Student: How does a small helical binder grip a surface made largely of tryptophan, leucine, proline and phenylalanine, with a few polar groups among them? That is the problem at this site on the bacterial thiamine biosynthesis protein ThiJ.

The target is: MILFLLPAGDYDPTEAAVPWAALHDAGFEVRFATPGGKVALADPRLTDLGFSWLSPWLMTRRAELAAYRRLTGDPSFLAPSSYAEVDPTGITGLFVPGGHAPGMRTMLEDSTAQQLFARAILQGLPVGAVCHGVLLAARAEDPATGRSVLHGRRTTALTSLLELTGWNLTRFWLGRYYRTYRTTVQQEVTAALADPRHFLAGPPLPVRDTAARPGRGFTVRDGNYVSARWPGDCHRLAADYLALVRSHAAAGRADRSARDRPDAGVRSLGRAEGSGSRGTEDVVEVRGE

The starting minibinder is: MDEKEEKDMSILFLIVQLYVASKNPKEFKKVAKEIKEQMKNNDFNPHIEKFLKRLLKEAEGKI

Here is the predicted structure of the unmutated complex.
Amino acid sequence: MILFLLPAGDYDPTEAAVPWAALHDAGFEVRFATPGGKVALADPRLTDLGFSWLSPWLMTRRAELAAYRRLTGDPSFLAPSSYAEVDPTGITGLFVPGGHAPGMRTMLEDSTAQQLFARAILQGLPVGAVCHGVLLAARAEDPATGRSVLHGRRTTALTSLLELTGWNLTRFWLGRYYRTYRTTVQQEVTAALADPRHFLAGPPLPVRDTAARPGRGFTVRDGNYVSARWPGDCHRLAADYLALVRSHAAAGRADRSARDRPDAGVRSLGRAEGSGSRGTEDVVEVRGE
Amino acid sequence: MDEKEEKDMSILFLIVQLYVASKNPKEFKKVAKEIKEQMKNNDFNPHIEKFLKRLLKEAEGKI
Repeated sequence: MILFLLPAGDYDPTEAAVPWAALHDAGFEVRFATPGGKVALADPRLTDLGFSWLSPWLMTRRAELAAYRRLTGDPSFLAPSSYAEVDPTGITGLFVPGGHAPGMRTMLEDSTAQQLFARAILQGLPVGAVCHGVLLAARAEDPATGRSVLHGRRTTALTSLLELTGWNLTRFWLGRYYRTYRTTVQQEVTAALADPRHFLAGPPLPVRDTAARPGRGFTVRDGNYVSARWPGDCHRLAADYLALVRSHAAAGRADRSARDRPDAGVRSLGRAEGSGSRGTEDVVEVRGE
Repeated sequence: MDEKEEKDMSILFLIVQLYVASKNPKEFKKVAKEIKEQMKNNDFNPHIEKFLKRLLKEAEGKI
């Protein structure tokens, strides 16, 4: 089953719903984990309350809001587990949406959520993260090294330009509501990397993708891990993450067939499930494991 | 949504991005000059005008 980690609330509706819809419509089982196992709703500013005269430009777009409303009617979404109740051996993929608003801290600061992320990415499972969700990855520790699981990886996340532009557009009404932390996501994620040049910011003037034009999005793939910056990358991110999930499932079937051949006698040395990196359309060609 | 509103909003977004990218007093001086020029050359609605006036005051304080 694919597991979505959600905070208690305030995540971005596009960043959760677009990847969910892609997986759900492809026939994959999706489950949700939240603080206390309670249903978690997206940032109400983005779905309902708006931004006064800025609403036409800042609110969730119609198609992505419709996907969110589908998500909120899904039986699995309405029956989440707590992070502690998750059986990690049942997870075949992990996805972490982001969001600017303060409720994101309930996930990003949770050590069990961090450990679930670390376990999944280190096992070679398909893992996706976007926006502030990449902070969970940056904070997830590899127990063998004591460093972030991102230390040897290439990644993107919410860029400082995007984060501070959104905050500056809204701060005269909302104060620091869209400054989840004092440092930006890009600053913290970059500090967790072995080399700051492994943070890939993408085009400086990003263009919002759509279901019809997912190629407008920017993602970074590093083996079993794919990341994106903001809601405007999420159709591409959903497609790239779905490709990872499909490739991992196909590799699992091929490995079972190879073990069952009559001339195999003794099972060969274990193979990692899903070498994780084929068939993905990644503009940035970082294929390391 | 009309073409003027799209243009005005594009100007607003670009000014905010310039402000965010500024790191020193010389760059804030350029942003302040740009805000003044755009306010002089455009008939912005009252919401945008009020926003730009507040941002201008902050940019000038960083010069």

Tutor: It has to cover greasy side chains without stranding polar ones away from water. All structures and binding effects here are computational predictions, not measurements. Each round makes replacements in the binder and is compared with the reference, the best design so far.

Student: What about Glu6Asp, Ala32Val and Arg54Lys? Only Arg54, in helix 3, has a steady contact, with target Phe172.

Tutor: Predicted binding is about the same, so the reference stays. Lys54 still meets Phe172, and Asp6 hydrogen-bonds to target Trp57, but binder Val16 loses target Leu169. These changes may offset each other.

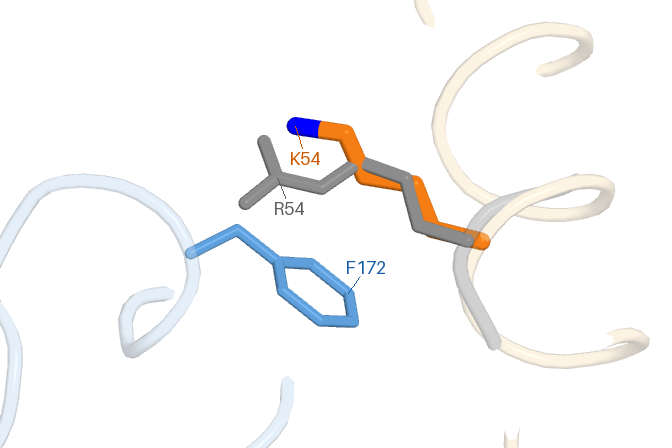
Arg54Lys beside target Phe172, with the old side chain gray, the new one orange and the target blue. Each close-up shows one of several predicted models, with close polar atoms joined by dashes; the discussion ignores those that don't recur across predictions.

Student: Next are Phe13Tyr, Gln17Glu and Leu55Glu. In helix 1, Phe13 touches target Trp57 and Leu169, and Gln17 touches Leu161 and Thr165. Leu55 grazes target Arg171 and Phe172.

Tutor: Computed binding goes down sharply, with no reliable pose. Two new carboxylates near greasy surface may be costly to dehydrate.

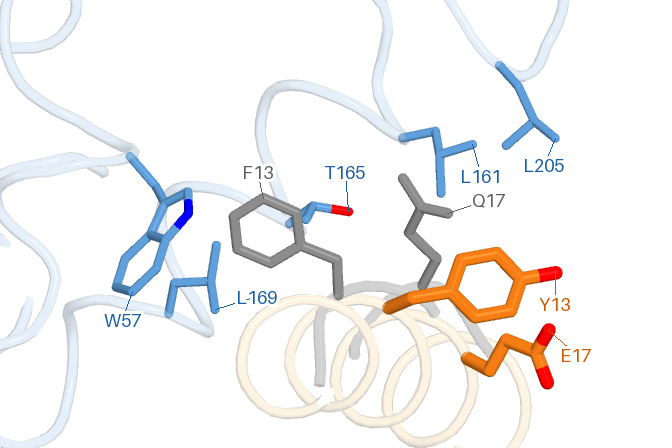
Phe13Tyr and Gln17Glu overlaid on the earlier pose, near target Trp57, Leu161, Thr165 and Leu169.

Student: And Ile48Met, Glu49Thr and Leu56Lys, in helix 3? Only Ile48 has a steady partner, target Trp53.

Tutor: This ranks better and becomes the reference. Met48 spans target Trp53 and Trp57, and binder Glu6 hydrogen-bonds to Trp57, though some helix 1 packing is lost. Methionine's flexible reach plausibly helps, but the other replacements, which stay clear of the target, may contribute.

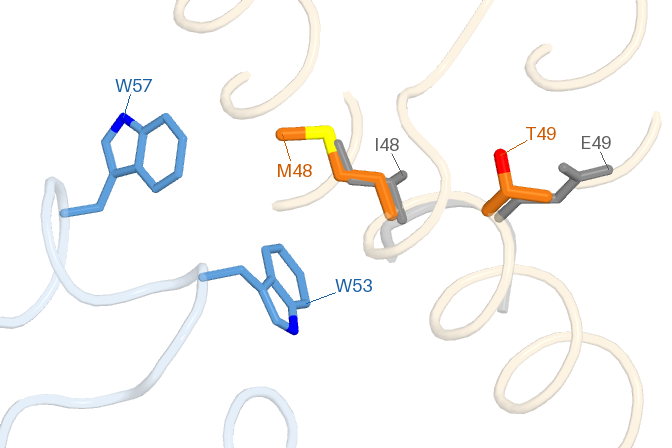
Ile48Met and Glu49Thr, with target Trp53 and Trp57.

Student: How about Leu12Ile, Phe13Val, Phe51Thr and Leu55Ile? Leu12 rests on target Trp53, Phe13 on Thr165 and Pro206, and Phe51 on Trp53, Asn168, Leu169 and Phe172. Leu55 brushes Arg171 and Phe172.

Tutor: Predicted binding is much weaker, and the placement is uncertain. Two large rings vanish, and four beta-branched residues may strain the helices.

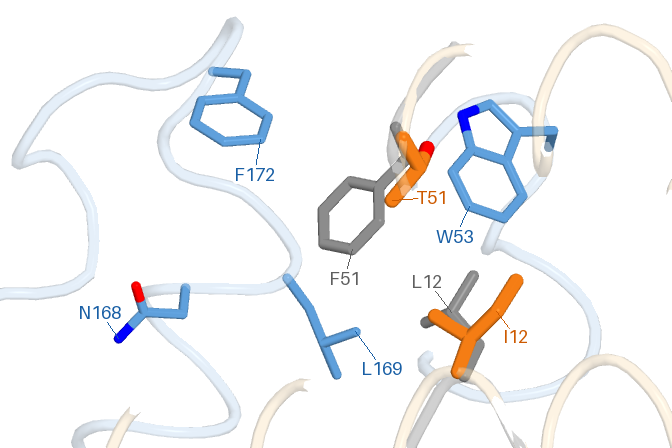
Phe51Thr and Leu12Ile overlaid on the earlier pose, near target Trp53, Asn168, Leu169 and Phe172.

Student: Then Val20Ile, Arg54Tyr, Leu55Met and Glu58Met? Val20 contacts target Leu161, Leu164 and Asn168. The others lie by Phe172, and Glu58 forms a salt bridge with target Arg171.

Tutor: The predicted effect is strongly negative. Tyr54 and Met55 meet Phe172, but Met58 merely leans on Arg171. Ile20 keeps Leu164 and gains Thr165 while dropping Leu161 and Asn168. Losing the charge pair and those contacts probably outweighs the new packing.

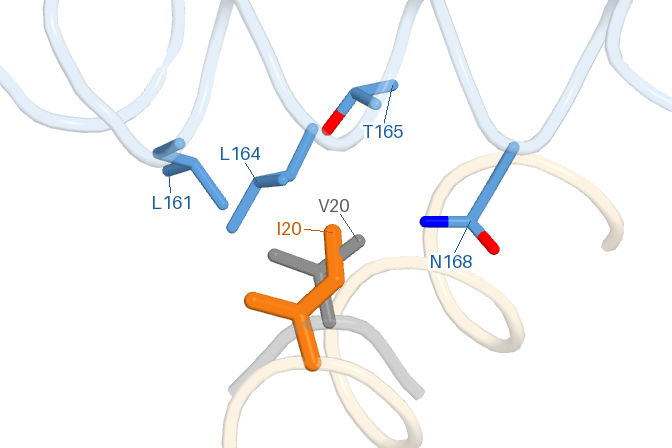
Val20Ile among target Leu161, Leu164, Thr165 and Asn168.

Student: What of Leu12Tyr, Leu55Phe and Glu58Gln? The old residues cover target Trp53, skim Phe172 and pair with Arg171, respectively.

Tutor: The variant ranks far worse and has no dependable pose. The rings may crowd their neighbors, and glutamine cannot supply the negative charge.

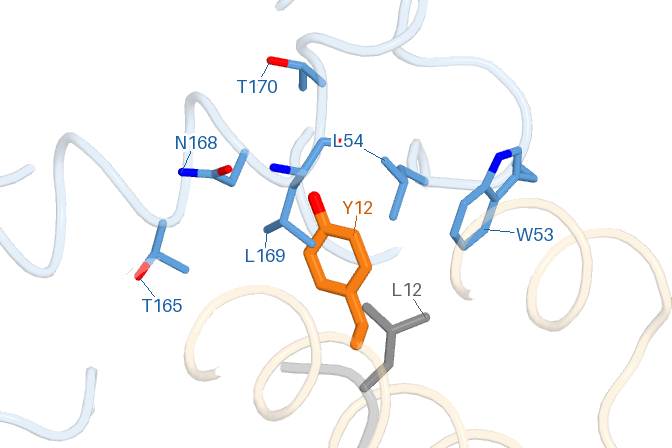
Leu12Tyr overlaid on the earlier pose, near target Trp53, Leu54 and Leu169.

Student: Take Leu12Gln, Arg54His and Glu58Asp, where the main partners are target Trp53, Phe172 and Arg171.

Tutor: Predicted affinity is much lower, with no convincing placement. Glutamine presumably suits the tryptophan face poorly, and aspartate may be too short for the salt bridge.

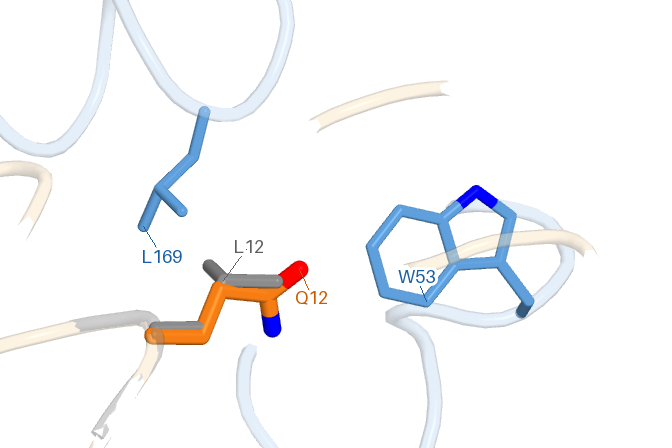
Leu12Gln overlaid on the earlier pose, near target Trp53 and Leu169.

Student: And Met9Ile, Val16Tyr and Leu55Tyr? Met9 lies against target Leu54 and Trp57, Val16 against Thr165, and Leu55 just reaches Arg171 and Phe172.

Tutor: Computed binding goes down steeply, and the pose is unreliable. Tyrosine may be too bulky for valine's place against the target helix.

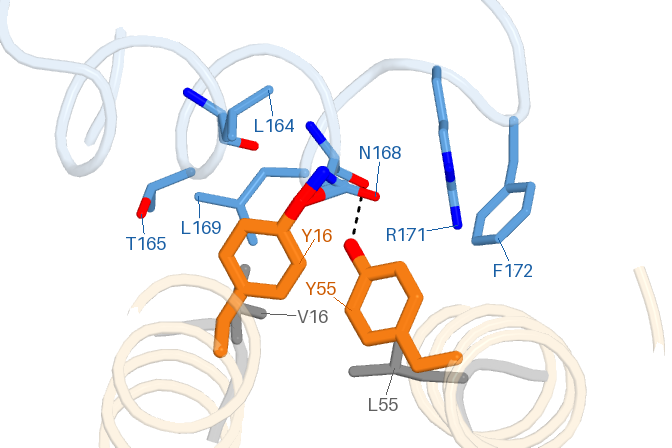
Val16Tyr and Leu55Tyr, with target Thr165, Leu169, Arg171 and Phe172.

Student: What happens with Leu12Gln, Met48Glu and Arg54Leu? Leu12 and Met48 share target Trp53, Met48 also meets Trp57, and Arg54 meets Phe172.

Tutor: It ranks far worse, without a trustworthy pose. An amide and an acid are probably poor covers for the tryptophans.

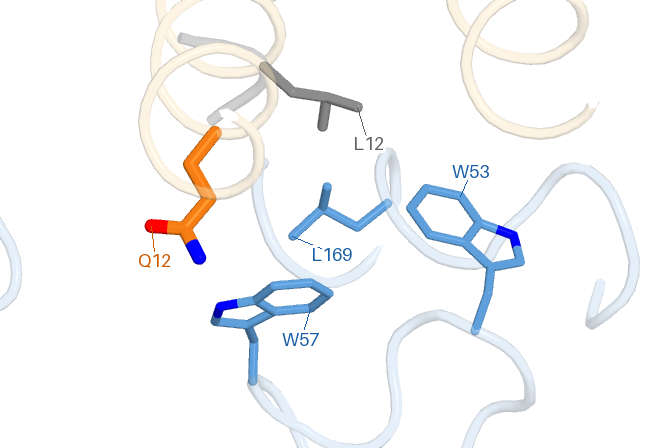
Leu12Gln overlaid on the earlier pose, with target Trp53, Trp57 and Leu169.

Student: Consider Met1Pro, Met9Phe, Gln17Met and Tyr19Phe. Met1 has no steady partner. Met9 touches target Leu54 and Trp57, Gln17 touches Leu161 and Thr165, and Tyr19 touches Asn168.

Tutor: Predicted binding is stronger, making this the reference. Pro1 meets target Pro56 and Trp57, and binder Glu5 joins it at Trp57. Phe9 keeps methionine's partners, Met17 adds target Leu205 and Pro206, and Phe19 only grazes Asn168 and Arg171. Wider nonpolar coverage is the likely benefit, though no single replacement can claim it.

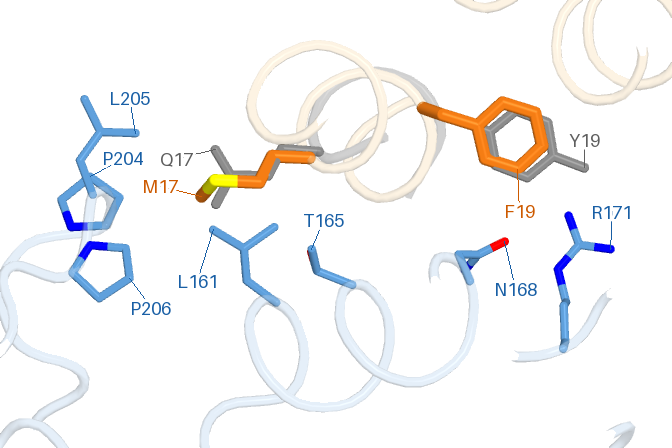
Gln17Met and Tyr19Phe, with target Leu161, Asn168, Leu205 and Pro206.

Student: Now Phe9Leu, Phe51Leu and Arg54Asp? Phe9 covers target Leu54 and Trp57, Phe51 covers Trp53, Leu169 and Phe172, and Arg54 rests on Phe172.

Tutor: Predicted affinity is far lower. Leu9 shifts to target Trp53, Pro56 and Trp57, while binder Pro1, Glu5 and Glu6 let go of Trp57. Leu51 keeps only Phe172, which Asp54 hardly reaches. Despite some gains along helix 1, both ends of the interface seem to loosen.

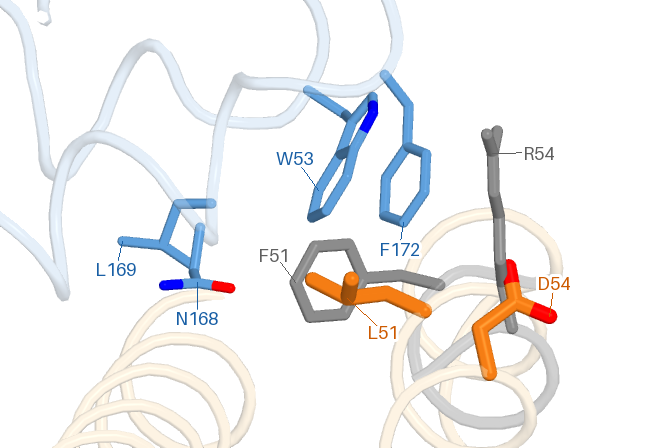
Phe51Leu and Arg54Asp, with target Trp53, Leu169 and Phe172.

Student: What about Val20Ile, Met48Gln and Leu55Val? Val20 sits among target Leu161, Leu164 and Asn168, Met48 spans the tryptophans, and Leu55 brushes Arg171.

Tutor: The predicted effect is heavily negative, and no pose is convincing. A polar residue at 48 is again suspect, as is extra bulk at 20.

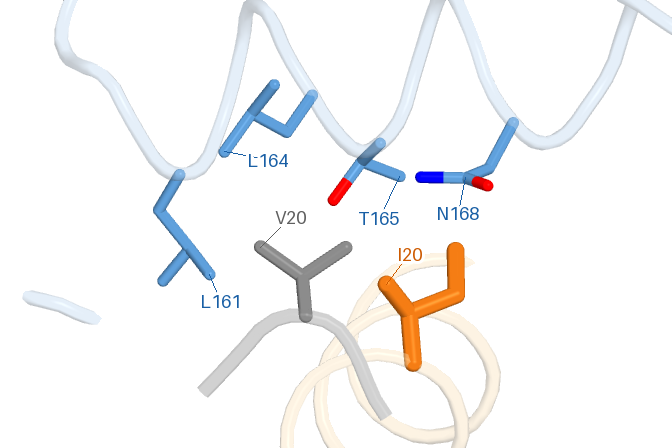
Val20Ile, with target Leu161, Leu164 and Asn168.

Student: And Arg54Met, Leu55Met and Glu58Arg, which line target Arg171 and Phe172 and include the salt bridge?

Tutor: Computed binding goes down greatly, leaving the placement uncertain. Arg58 would put like charges together, a plausible cause.

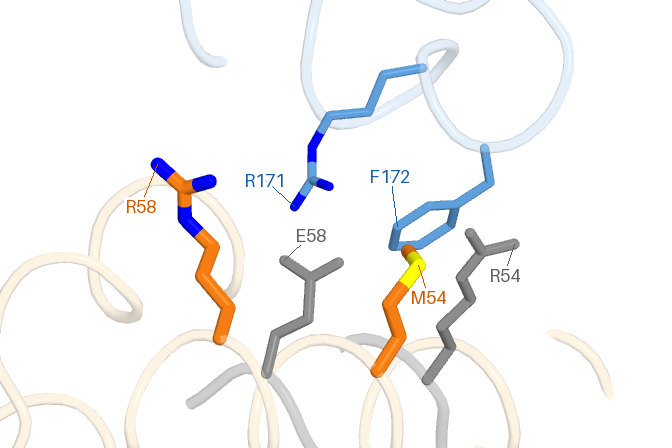
Glu58Arg and Arg54Met overlaid on the earlier pose, beside target Arg171 and Phe172.

Student: Next come Glu5Lys, Leu12Ile, Phe13Leu and Val20Tyr. Glu5 touches target Trp57, Leu12 touches Trp53, Phe13 touches Thr165 and Leu169, and Val20 touches Leu161, Leu164 and Asn168.

Tutor: This ranks much worse. Lys5 and Ile12 keep their partners, but Leu13 scarcely reaches the target, Tyr20 trades Asn168 for Ser160, and binder Pro1 detaches. Less bulk at 13 and more at 20 may unseat helix 1.

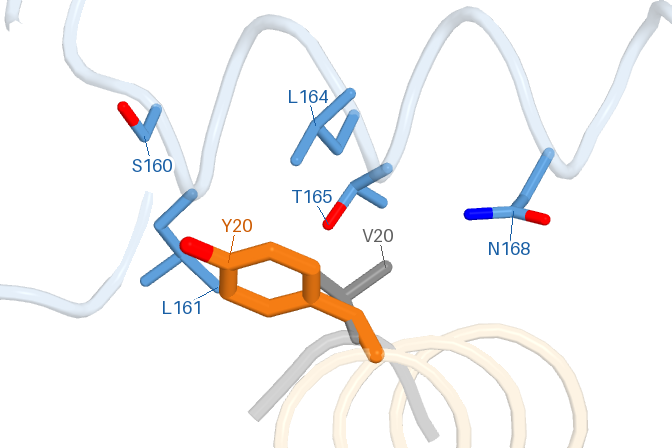
Val20Tyr, with target Ser160, Leu161, Leu164 and Asn168.

Student: How do Phe19His, Met48Ile, Phe51Tyr and Glu58Tyr fare? Phe19 skims target Asn168 and Arg171, Met48 spans both tryptophans, Phe51 covers Trp53, Leu169 and Phe172, and Glu58 pairs with Arg171.

Tutor: Predicted binding is far weaker. His19 barely meets Asn168, Ile48 misses Trp57, and Tyr58 only packs against Arg171. Tyr51 adds a hydrogen bond to the Asn168 backbone, apparently too little to compensate.

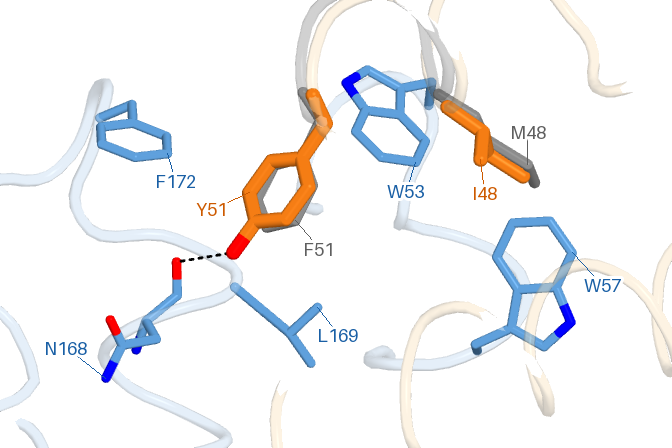
Phe51Tyr and Met48Ile, with target Trp53, Trp57 and Asn168.

Student: Then Glu6Ser, Val16Arg and Glu58Met? Glu6 hydrogen-bonds to target Trp57, Val16 touches Thr165, and Glu58 pairs with Arg171.

Tutor: Predicted affinity is much lower, with no reliable pose. Both polar anchors are probably lost, and arginine puts a bulky charge mid-interface.

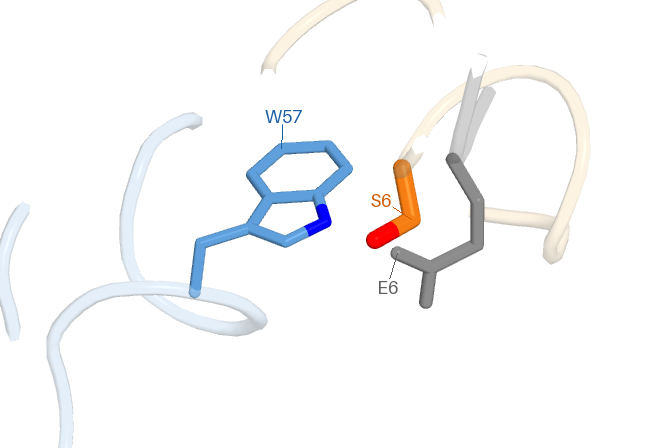
Glu6Ser overlaid on the earlier pose, beside target Trp57.

Student: And Phe13Tyr, Phe51Leu and Arg54Lys? Phe13 meets target Thr165 and Leu169, Phe51 meets Trp53, Leu169 and Phe172, and Arg54 meets Phe172.

Tutor: Computed binding goes up, giving a new reference. Tyr13 adds target Pro206, while Leu51 and Lys54 keep the old partners. Binder Leu12 gains Leu169, and Val16 gains Asn168, suggesting a closer fit. Each replacement appeared earlier in a neutral or much worse variant, so context evidently matters.

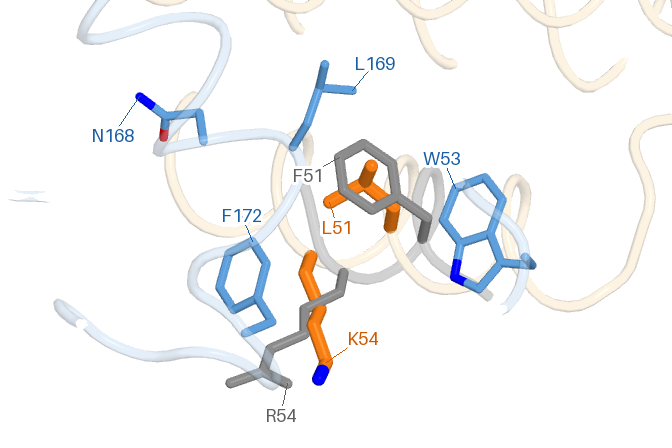
Phe51Leu and Arg54Lys, with target Trp53, Leu169 and Phe172.

Student: Which design is best overall?

Tutor: That one, which carries all three accepted sets of replacements. It ranks far better than the start, and its predicted interface is confident.

Its sequence is: PDEKEEKDFSILYLIVMLFVASKNPKEFKKVAKEIKEQMKNNDFNPHMTKLLKKLKKEAEGKI

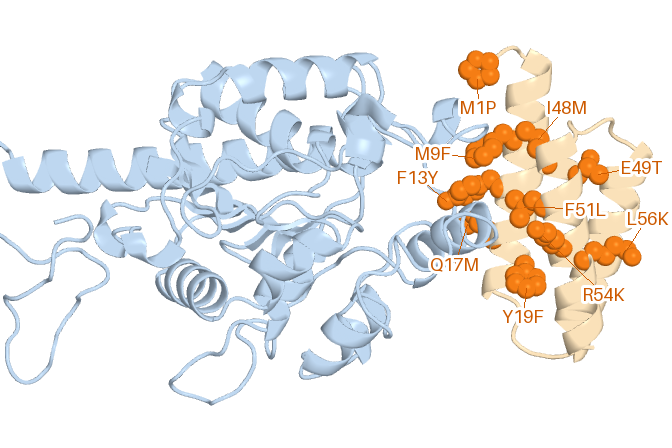
The final complex, with the target pale blue, the binder pale orange and changed side chains as orange spheres.

Student: So what does this target want?

Tutor: The predictions favor broad nonpolar coverage with polar anchors at the edges. On the binder, that means Pro1, Phe9, Leu12 and Met48 around target Trp53 and Trp57, an aromatic ring at 13, compact valines at 16 and 20, and Met17 reaching target Leu205 and Pro206. Target Phe172 is covered by leucine or phenylalanine at 51, lysine or arginine at 54, and Leu55. Binder Glu6 hydrogen-bonds to target Trp57, and Glu58 pairs with target Arg171.

The predictions argue against polar residues at 12 or 48, extra bulk at 16 or 20, smaller side chains at 13, and replacing Leu55 or Glu58. Replacements always come in groups here, so each of these preferences is an inference.